# Swapping side chains on a minibinder for a WXG100 protein

The target is a WXG100 family type VII secretion target from Streptomycetaceae.

Target sequence: MSDMGISVTYSGLTTAADGIGTSAQHIASHLEDVKQHVNRVVATWEGAAKEAYAPKQAEWNRHAAHLHETLLKVEKAVREAAEHYHHTDKRNADRWR

Starting minibinder sequence: DLEELLIKFLFDYEAIMAIFYDAKEIMKDDSEEADKFVHKIKKFHKDAKKVLDEMDKILEEFEEREEKKKKEKK

Here is the predicted structure of the unmutated complex.
């Protein structure tokens, strides 16, 4: 007799993976919007303040790209976990029928 | 490893927030511009928190499934 908890766990993990992927896209969009905002503000600056910002923007770009990569890896890891539970559950159910 | 990825996510999140606070300090002489900047940071924070909450729930589900497997064996 199949356990509905196993089927819900597969569906729950795939839903969570989809949600994480969507959030990754929103986060990337917000970080790009912030970047463009700062660029517009800095474009109006002159002298030392403008020069002081360039290293900060480079550091920010590196962390933003790395964060996006990490979120994509999280989505993949969660989706692979869902597939693992799906295949294991299906094999056990087949043995009973 | 999802726990390892959570730690990496938190590391980058904190680094980005620190840079945001530095950038806000640069804008301190224009309170209206600083407010617009903070609003964009809040949007980032809201979505980042949503991801953190999802990962916590997933880790709890994994923990609960492992405990059930131990109790159901034989």
């Amino acid at each position: 007799m199949s356990d509905m908890g196993i089927s819900v766990t597969y569906s729950g993990l795939t839903t969570a993976a989809d949600g994480i992927g969507t959030s990754a896209q929103h986060i990337a969009s917000h970080l790009e919007d912030v970047k463009q905002h700062v660029n517009r503000v800095v474009a109006t600056w002159e002298g030392a303040a403008k020069e002081a910002y360039a290293p900060k923007q480079a550091e920010w770009n590196r962390h933003a790209a790395h964060l996006h990569e990490t979120l994509l890896k999280v989505e993949k890891a969660v989706r692979e976990a869902a597939e693992h539970y799906h295949h294991t559950d299906k094999r056990n159910a087949d043995r009973w029928r | 490893d999802l726990e390892e990825l959570l730690i990496k996510f938190l590391f980058d999140y904190e680094a980005i927030m620190a840079i945001f606070y530095d950038a806000k300090e640069i804008m301190k002489d224009d309170s209206e511009e600083a407010d617009k900047f903070v609003h964009k940071i809040k949007k980032f924070h809201k979505d980042a928190k949503k991801v953190l909450d999802e990962m916590d729930k997933i880790l709890e589900e994994f923990e609960e499934r492992e405990e059930k497997k131990k109790k159901e064996k034989k």

All structures and binding effects here are computed estimates, which only experiments could confirm.

## 1. What does Leu5Val/Met27Val do to the binder?

This mutant is expected to reduce affinity sharply, so the starting sequence remains the working design. In the binder's first helix, Leu5 rests against target Lys73 and Val74, and Met27 against target Val38 and Val41. Shorter, branched valines may fail to reach these surfaces, though the mutant has no reliable pose to show it.

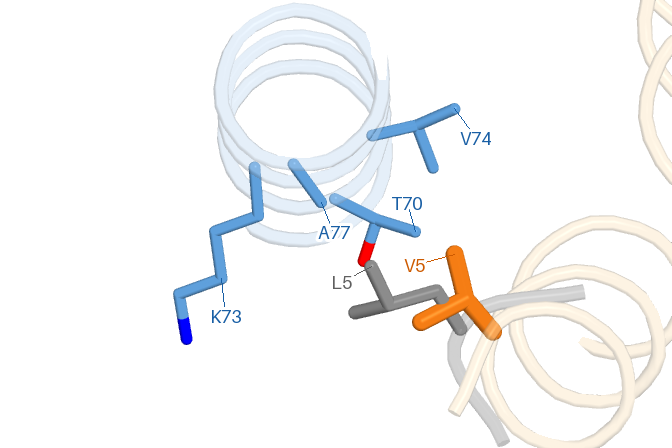
Leu5Val near target Lys73 and Val74, with the old side chain gray, the new one orange and target residues blue. Dashes in these pictures mark polar contacts in a single prediction; only those that persist from model to model count as bonds in the text.

## 2. How does Ile19His/Glu33Val/Phe44Arg fare?

It is far inferior by the score and is discarded. Originally, Ile19 lies against target Glu59 and Trp60, while in the second helix Glu33 hydrogen-bonds to target His37 and Phe44 covers target Ile27, Leu31 and Leu67. Putting arginine's charge on that greasy patch is a plausible cause, but the mutant's placement is uncertain and any of the swaps could contribute.

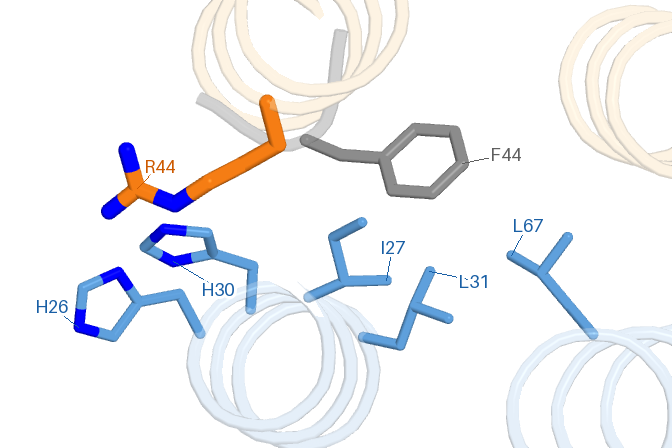
Phe44Arg, overlaid on the earlier design's pose, near target Ile27, Leu31 and Leu67.

## 3. What comes of Tyr13Phe/Asp47Phe?

The pair is computed to be unfavorable and is not kept. Tyr13 only grazes target Leu67, whereas Asp47 touches target Ile27 and hydrogen-bonds to His30. Phenylalanine cannot make that bond, which may explain the loss, although no dependable pose emerges.

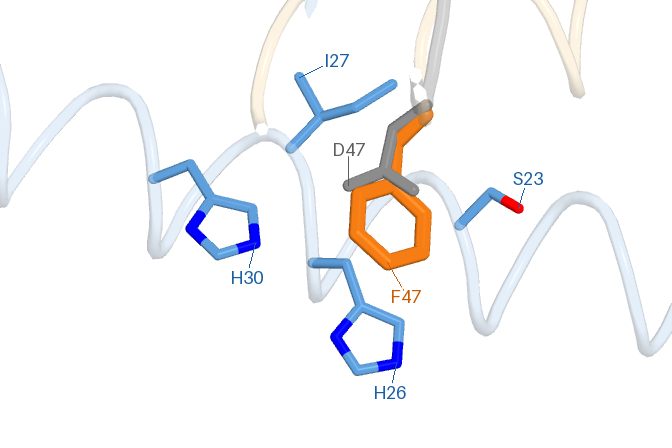
Asp47Phe beside target His26, Ile27 and His30.

## 4. Where does Ile16His/Lys50Tyr lead?

A large reduction in affinity is expected, and the working design stands. Ile16, midway along the first helix, nestles among target Leu31, His63 and Leu67; Lys50 merely brushes target Ser23. A polar histidine probably suits the largely oily site at 16 poorly, but the model cannot place this mutant with confidence.

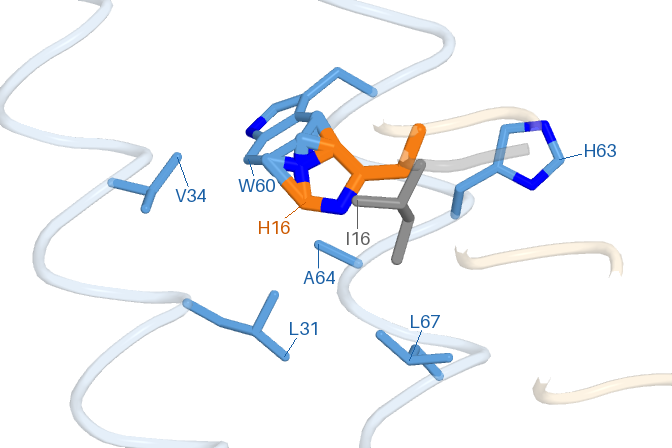
Ile16His among target Leu31, Trp60, His63 and Leu67.

## 5. What about Lys40Ala/Asp47Glu/Arg65His, all in the second helix?

This mutant is far superior by the score and becomes the working design. Ala40 keeps lysine's contact with target Asp33 and Val34, loses His37, and removes a positive charge close to target Arg40. The longer Glu47 trades the hydrogen bond to target His30 for bonds to Ser23 and His26, still touching Ile27. His65 stays against target Tyr85 but gives up arginine's bond to Thr9.

Elsewhere, binder Glu33 now meets target Arg40, and binder Glu54 meets target Ala16. Less repulsion and better polar reach are both plausible reasons for the gain.

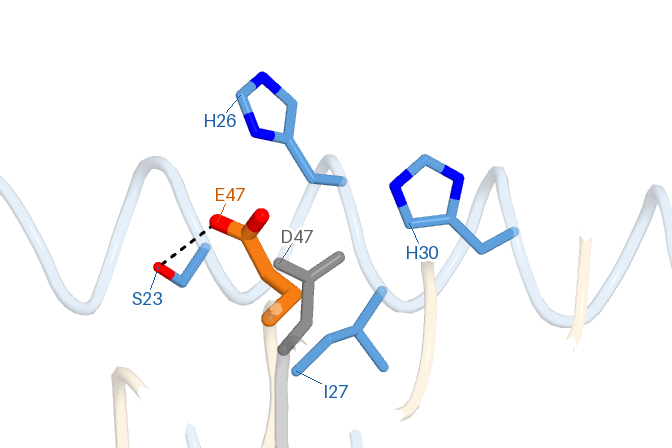
Asp47Glu with target Ser23, His26, Ile27 and His30.

## 6. How does the binder respond to Phe9Ser/Glu33Asp?

The swaps are computed to be strongly unfavorable and are dropped. Phe9 presses on target Leu67 and Leu71, which the small, polar serine only skims. Asp33, a carbon shorter than glutamate, stays by target Arg40 but loses Val41 and the hydrogen bond to His37. Either loss could account for the result.

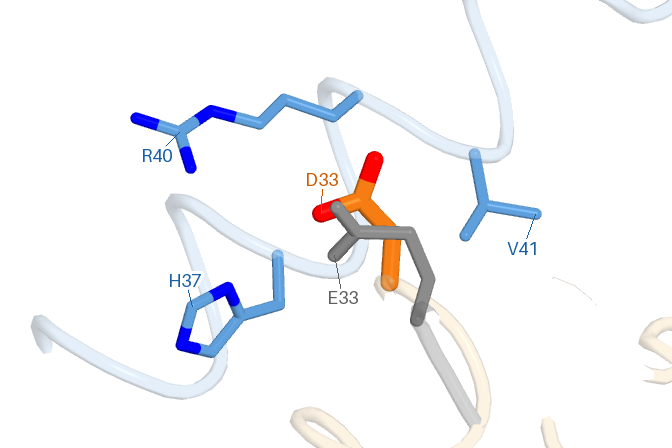
Glu33Asp near target His37, Arg40 and Val41.

## 7. What is the effect of Leu2Met/Leu5Phe?

Affinity is expected to stay about the same, and the working design is retained. Met2 touches target Val74 as leucine does, and Phe5 keeps target Thr70, Lys73 and Val74, while binder Glu54 slips off target Ala16. The start of the first helix seems to accept different large hydrophobic groups.

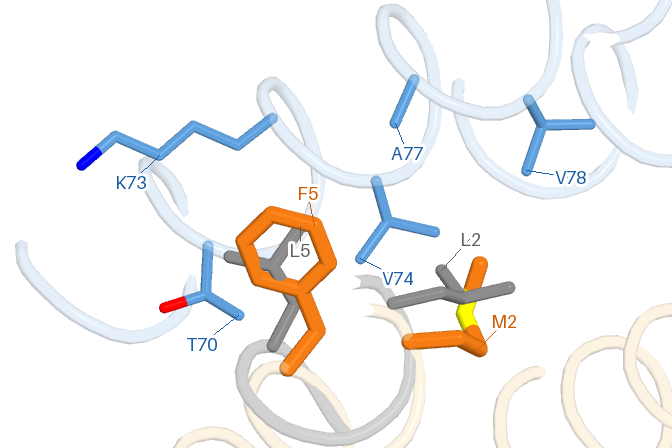
Leu2Met and Leu5Phe near target Thr70, Lys73 and Val74.

## 8. How does Tyr13Ala/Lys50His compare?

By the score it is far inferior, so it is set aside. Before and after, position 13 scarcely reaches target Leu67 and position 50 scarcely reaches target Ser23. Nearby packing shifts: binder Phe9 and Ile16 gain target Ile27 and Ala64, respectively, while binder Glu54 and Ile58 lose target Ala16 and Leu13. These contacts do not readily explain so large a drop.

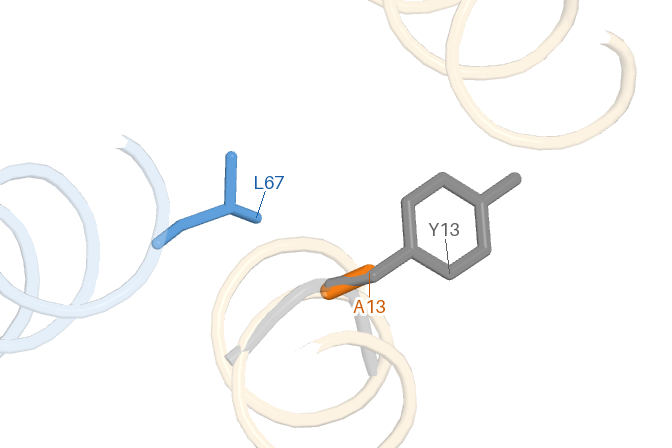
Tyr13Ala beside target Leu67.

## 9. What happens with Ile19Leu/Phe62Leu?

This pair is expected to enhance affinity and joins the working design. Leu19 meets the same target residues as isoleucine, Glu59 and Trp60. Late in the second helix, Leu62 keeps target Tyr85 but loses Leu13 and Ala81. The contacts offer no clear explanation, though leucine's general preference for helices may help.

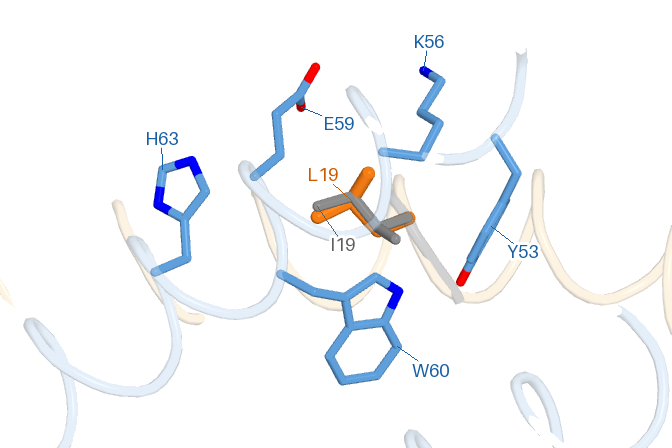
Ile19Leu near target Glu59 and Trp60.

## 10. What follows from Glu54Asp/Ile58Val?

The mutant is about level by the score and is not adopted. Both shortened side chains lose target Ala16, but Asp54 keeps target Ile20 and Val58 keeps target Leu13 and Val78. Binder Val51 also picks up target Leu71. This stretch of the second helix appears to tolerate modest trimming.

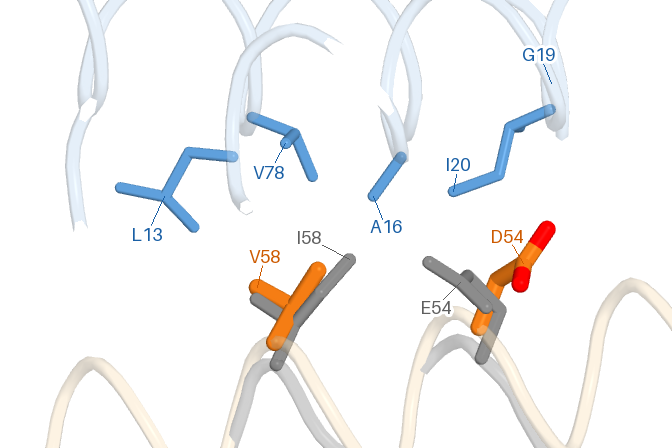
Glu54Asp and Ile58Val near target Leu13, Ala16, Ile20 and Val78.

## 11. How does Leu5Phe/Ile26Arg turn out?

It is computed to be roughly neutral, leaving the working design in place. Phe5 keeps target Lys73 and Val74 but loses Thr70. Ile26 contacts target Val41, Trp45 and Tyr53; arginine retains only Trp45 and brings its charge near target Lys56. Among other shifts, that lysine loses its salt bridge to binder Asp22 and gains contact with binder Leu19. The absence of a clear penalty suggests some latitude at position 26.

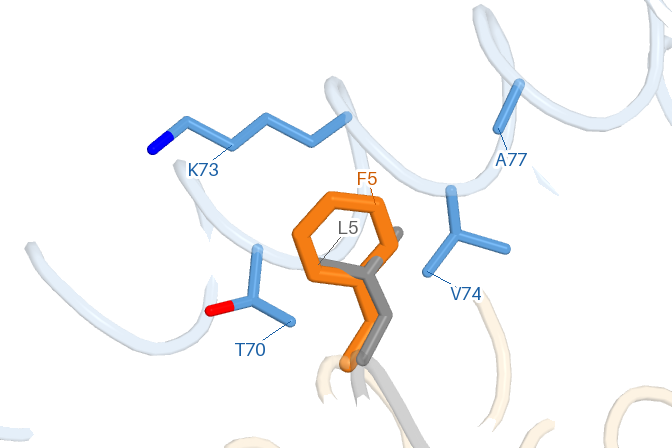
Leu5Phe near target Thr70, Lys73 and Val74.

## 12. What does Ala15Glu/Ile26Ala bring?

Affinity is expected to fall steeply, and neither swap is carried forward. Ala15 sits against target His63, where glutamate may be too bulky. Alanine at 26 may be too small to reach target Trp45, which both isoleucine and arginine touch. With no trustworthy pose, both explanations remain tentative.

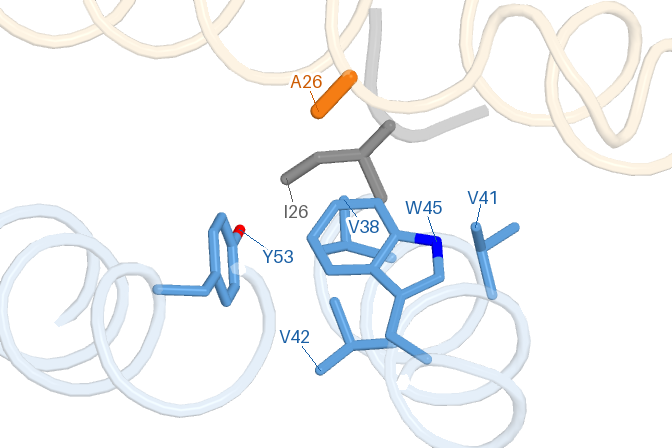
Ile26Ala near target Val41, Trp45 and Tyr53.

## 13. And Ile26Val/Lys68Gln?

The score is essentially unchanged, as is the working design. Val26 preserves isoleucine's contacts with target Val41, Trp45 and Tyr53, so a slightly smaller hydrophobic group seems sufficient. Near the end of the second helix, neither Lys68 nor Gln68 has lasting contact with the target.

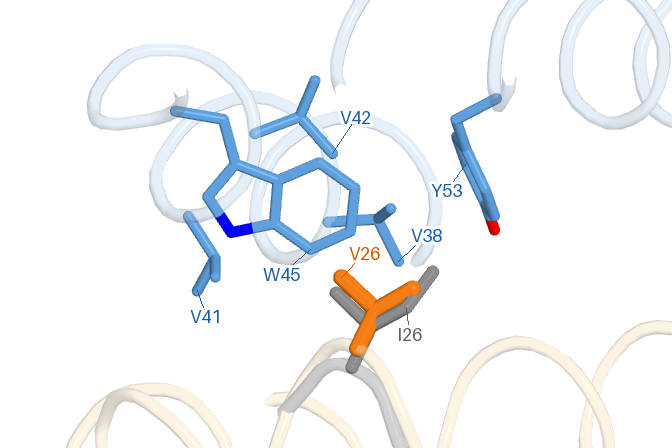
Ile26Val with target Val41, Trp45 and Tyr53.

## 14. What results from Leu5Val/Leu19Val/Glu33Arg?

The combination is computed to be highly unfavorable and is rejected. The valines shorten the side chains that meet target Thr70, Lys73 and Val74 (from position 5) and Glu59 and Trp60 (from 19). In the working design, Glu33 bonds to target His37 and forms a salt bridge with Arg40, which an arginine would likely repel. The mutant's pose is too uncertain to confirm this.

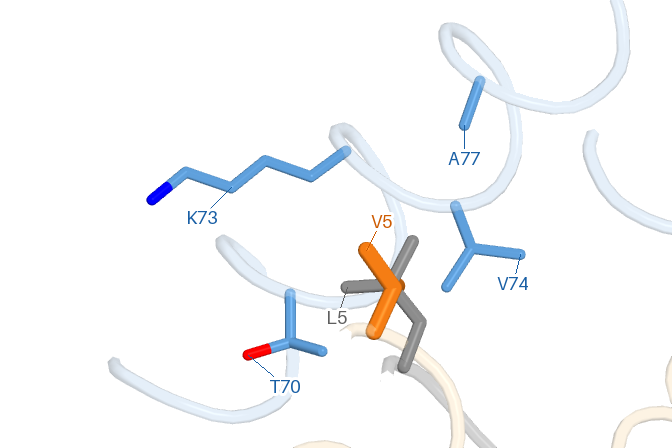
Leu5Val near target Thr70, Lys73 and Val74.

## 15. How does Glu33Asp/Phe44Tyr perform?

It proves far inferior by the score and goes no further. Asp33 keeps the salt bridge with target Arg40 but again loses His37 and Val41. Tyr44 holds target Ile27 and Leu31 yet loses Leu67, perhaps because its hydroxyl is unwelcome among hydrocarbons. The salt bridge alone is apparently not enough to offset these changes.

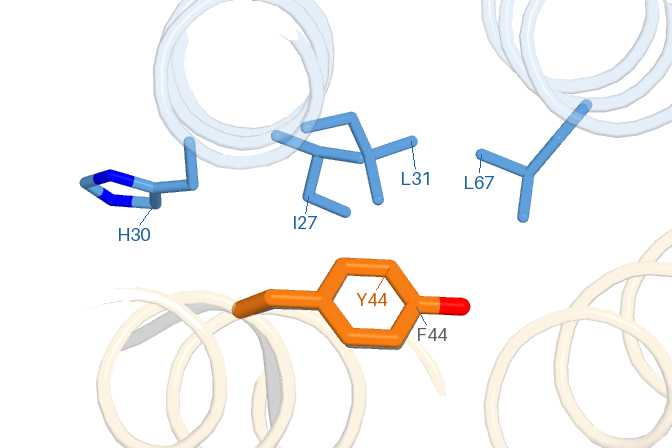
Phe44Tyr near target Ile27, Leu31 and Leu67.

## 16. What difference does Lys8Leu/Phe37Met make?

The swaps are expected to enhance affinity, and both enter the working design. Lys8 hardly touches target His66 and Thr70, whereas Leu8 settles against His66. The flexible Met37 keeps phenylalanine's partners, target Val34 and Val38. The new packing at position 8 may help, even though binder Leu2 loses target Val78 and binder Phe20 loses target Leu31 and Val34.

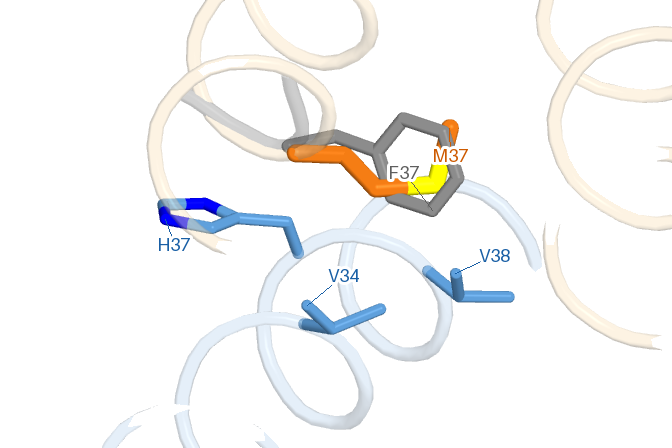
Phe37Met beside target Val34, His37 and Val38.

## What the target wants

The best design overall carries Lys8Leu/Ile19Leu/Phe37Met/Lys40Ala/Asp47Glu/Phe62Leu/Arg65His. It is far superior to the start by the score, and its interface is predicted with confidence.

Final sequence: DLEELLILFLFDYEAIMALFYDAKEIMKDDSEEADKMVHAIKKFHKEAKKVLDEMDKILEELEEHEEKKKKEKK

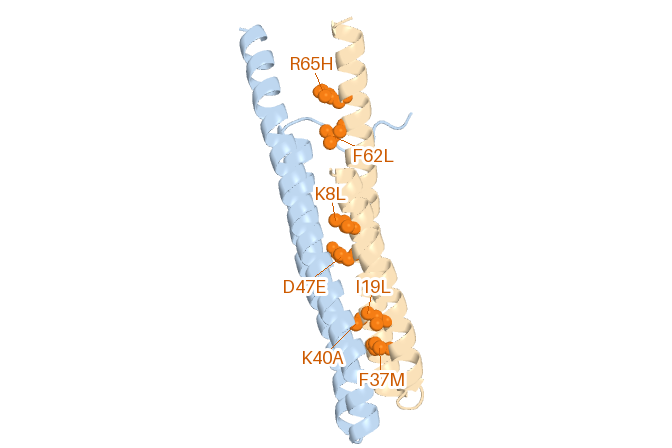
The final complex, with the target pale blue, the binder pale orange and side chains that differ from the start as orange spheres.

Because swaps always come in groups, the preferences at single positions are inferences. The predictions favor a hydrophobic center, with binder Phe9, Ile16 and Phe44 covering target Ile27, Leu31, Leu67 and Leu71. Around it they favor leucine or phenylalanine at 5, leucine at 8, 19 and 62, and methionine at 27 and 37. Positions 2, 26, 54 and 58 allow some variation.

Among polar contacts, the favored design has Glu33 reaching target His37 and Arg40, and Glu47 reaching target Ser23 and His26. Binder Asp12, never swapped, bonds to target His63 and His66, and His65 rests on target Tyr85. A small, neutral residue at binder position 40 keeps positive charge away from target Arg40.

The predictions argue against polar or charged groups in the hydrophobic center, valine at 5 or 19, glutamate at 15, and shortening or reversing the charge of Glu33. They also counsel care with binder Tyr13 and Lys50: both are marginal at the interface, yet every mutant that alters either is computed to be unfavorable.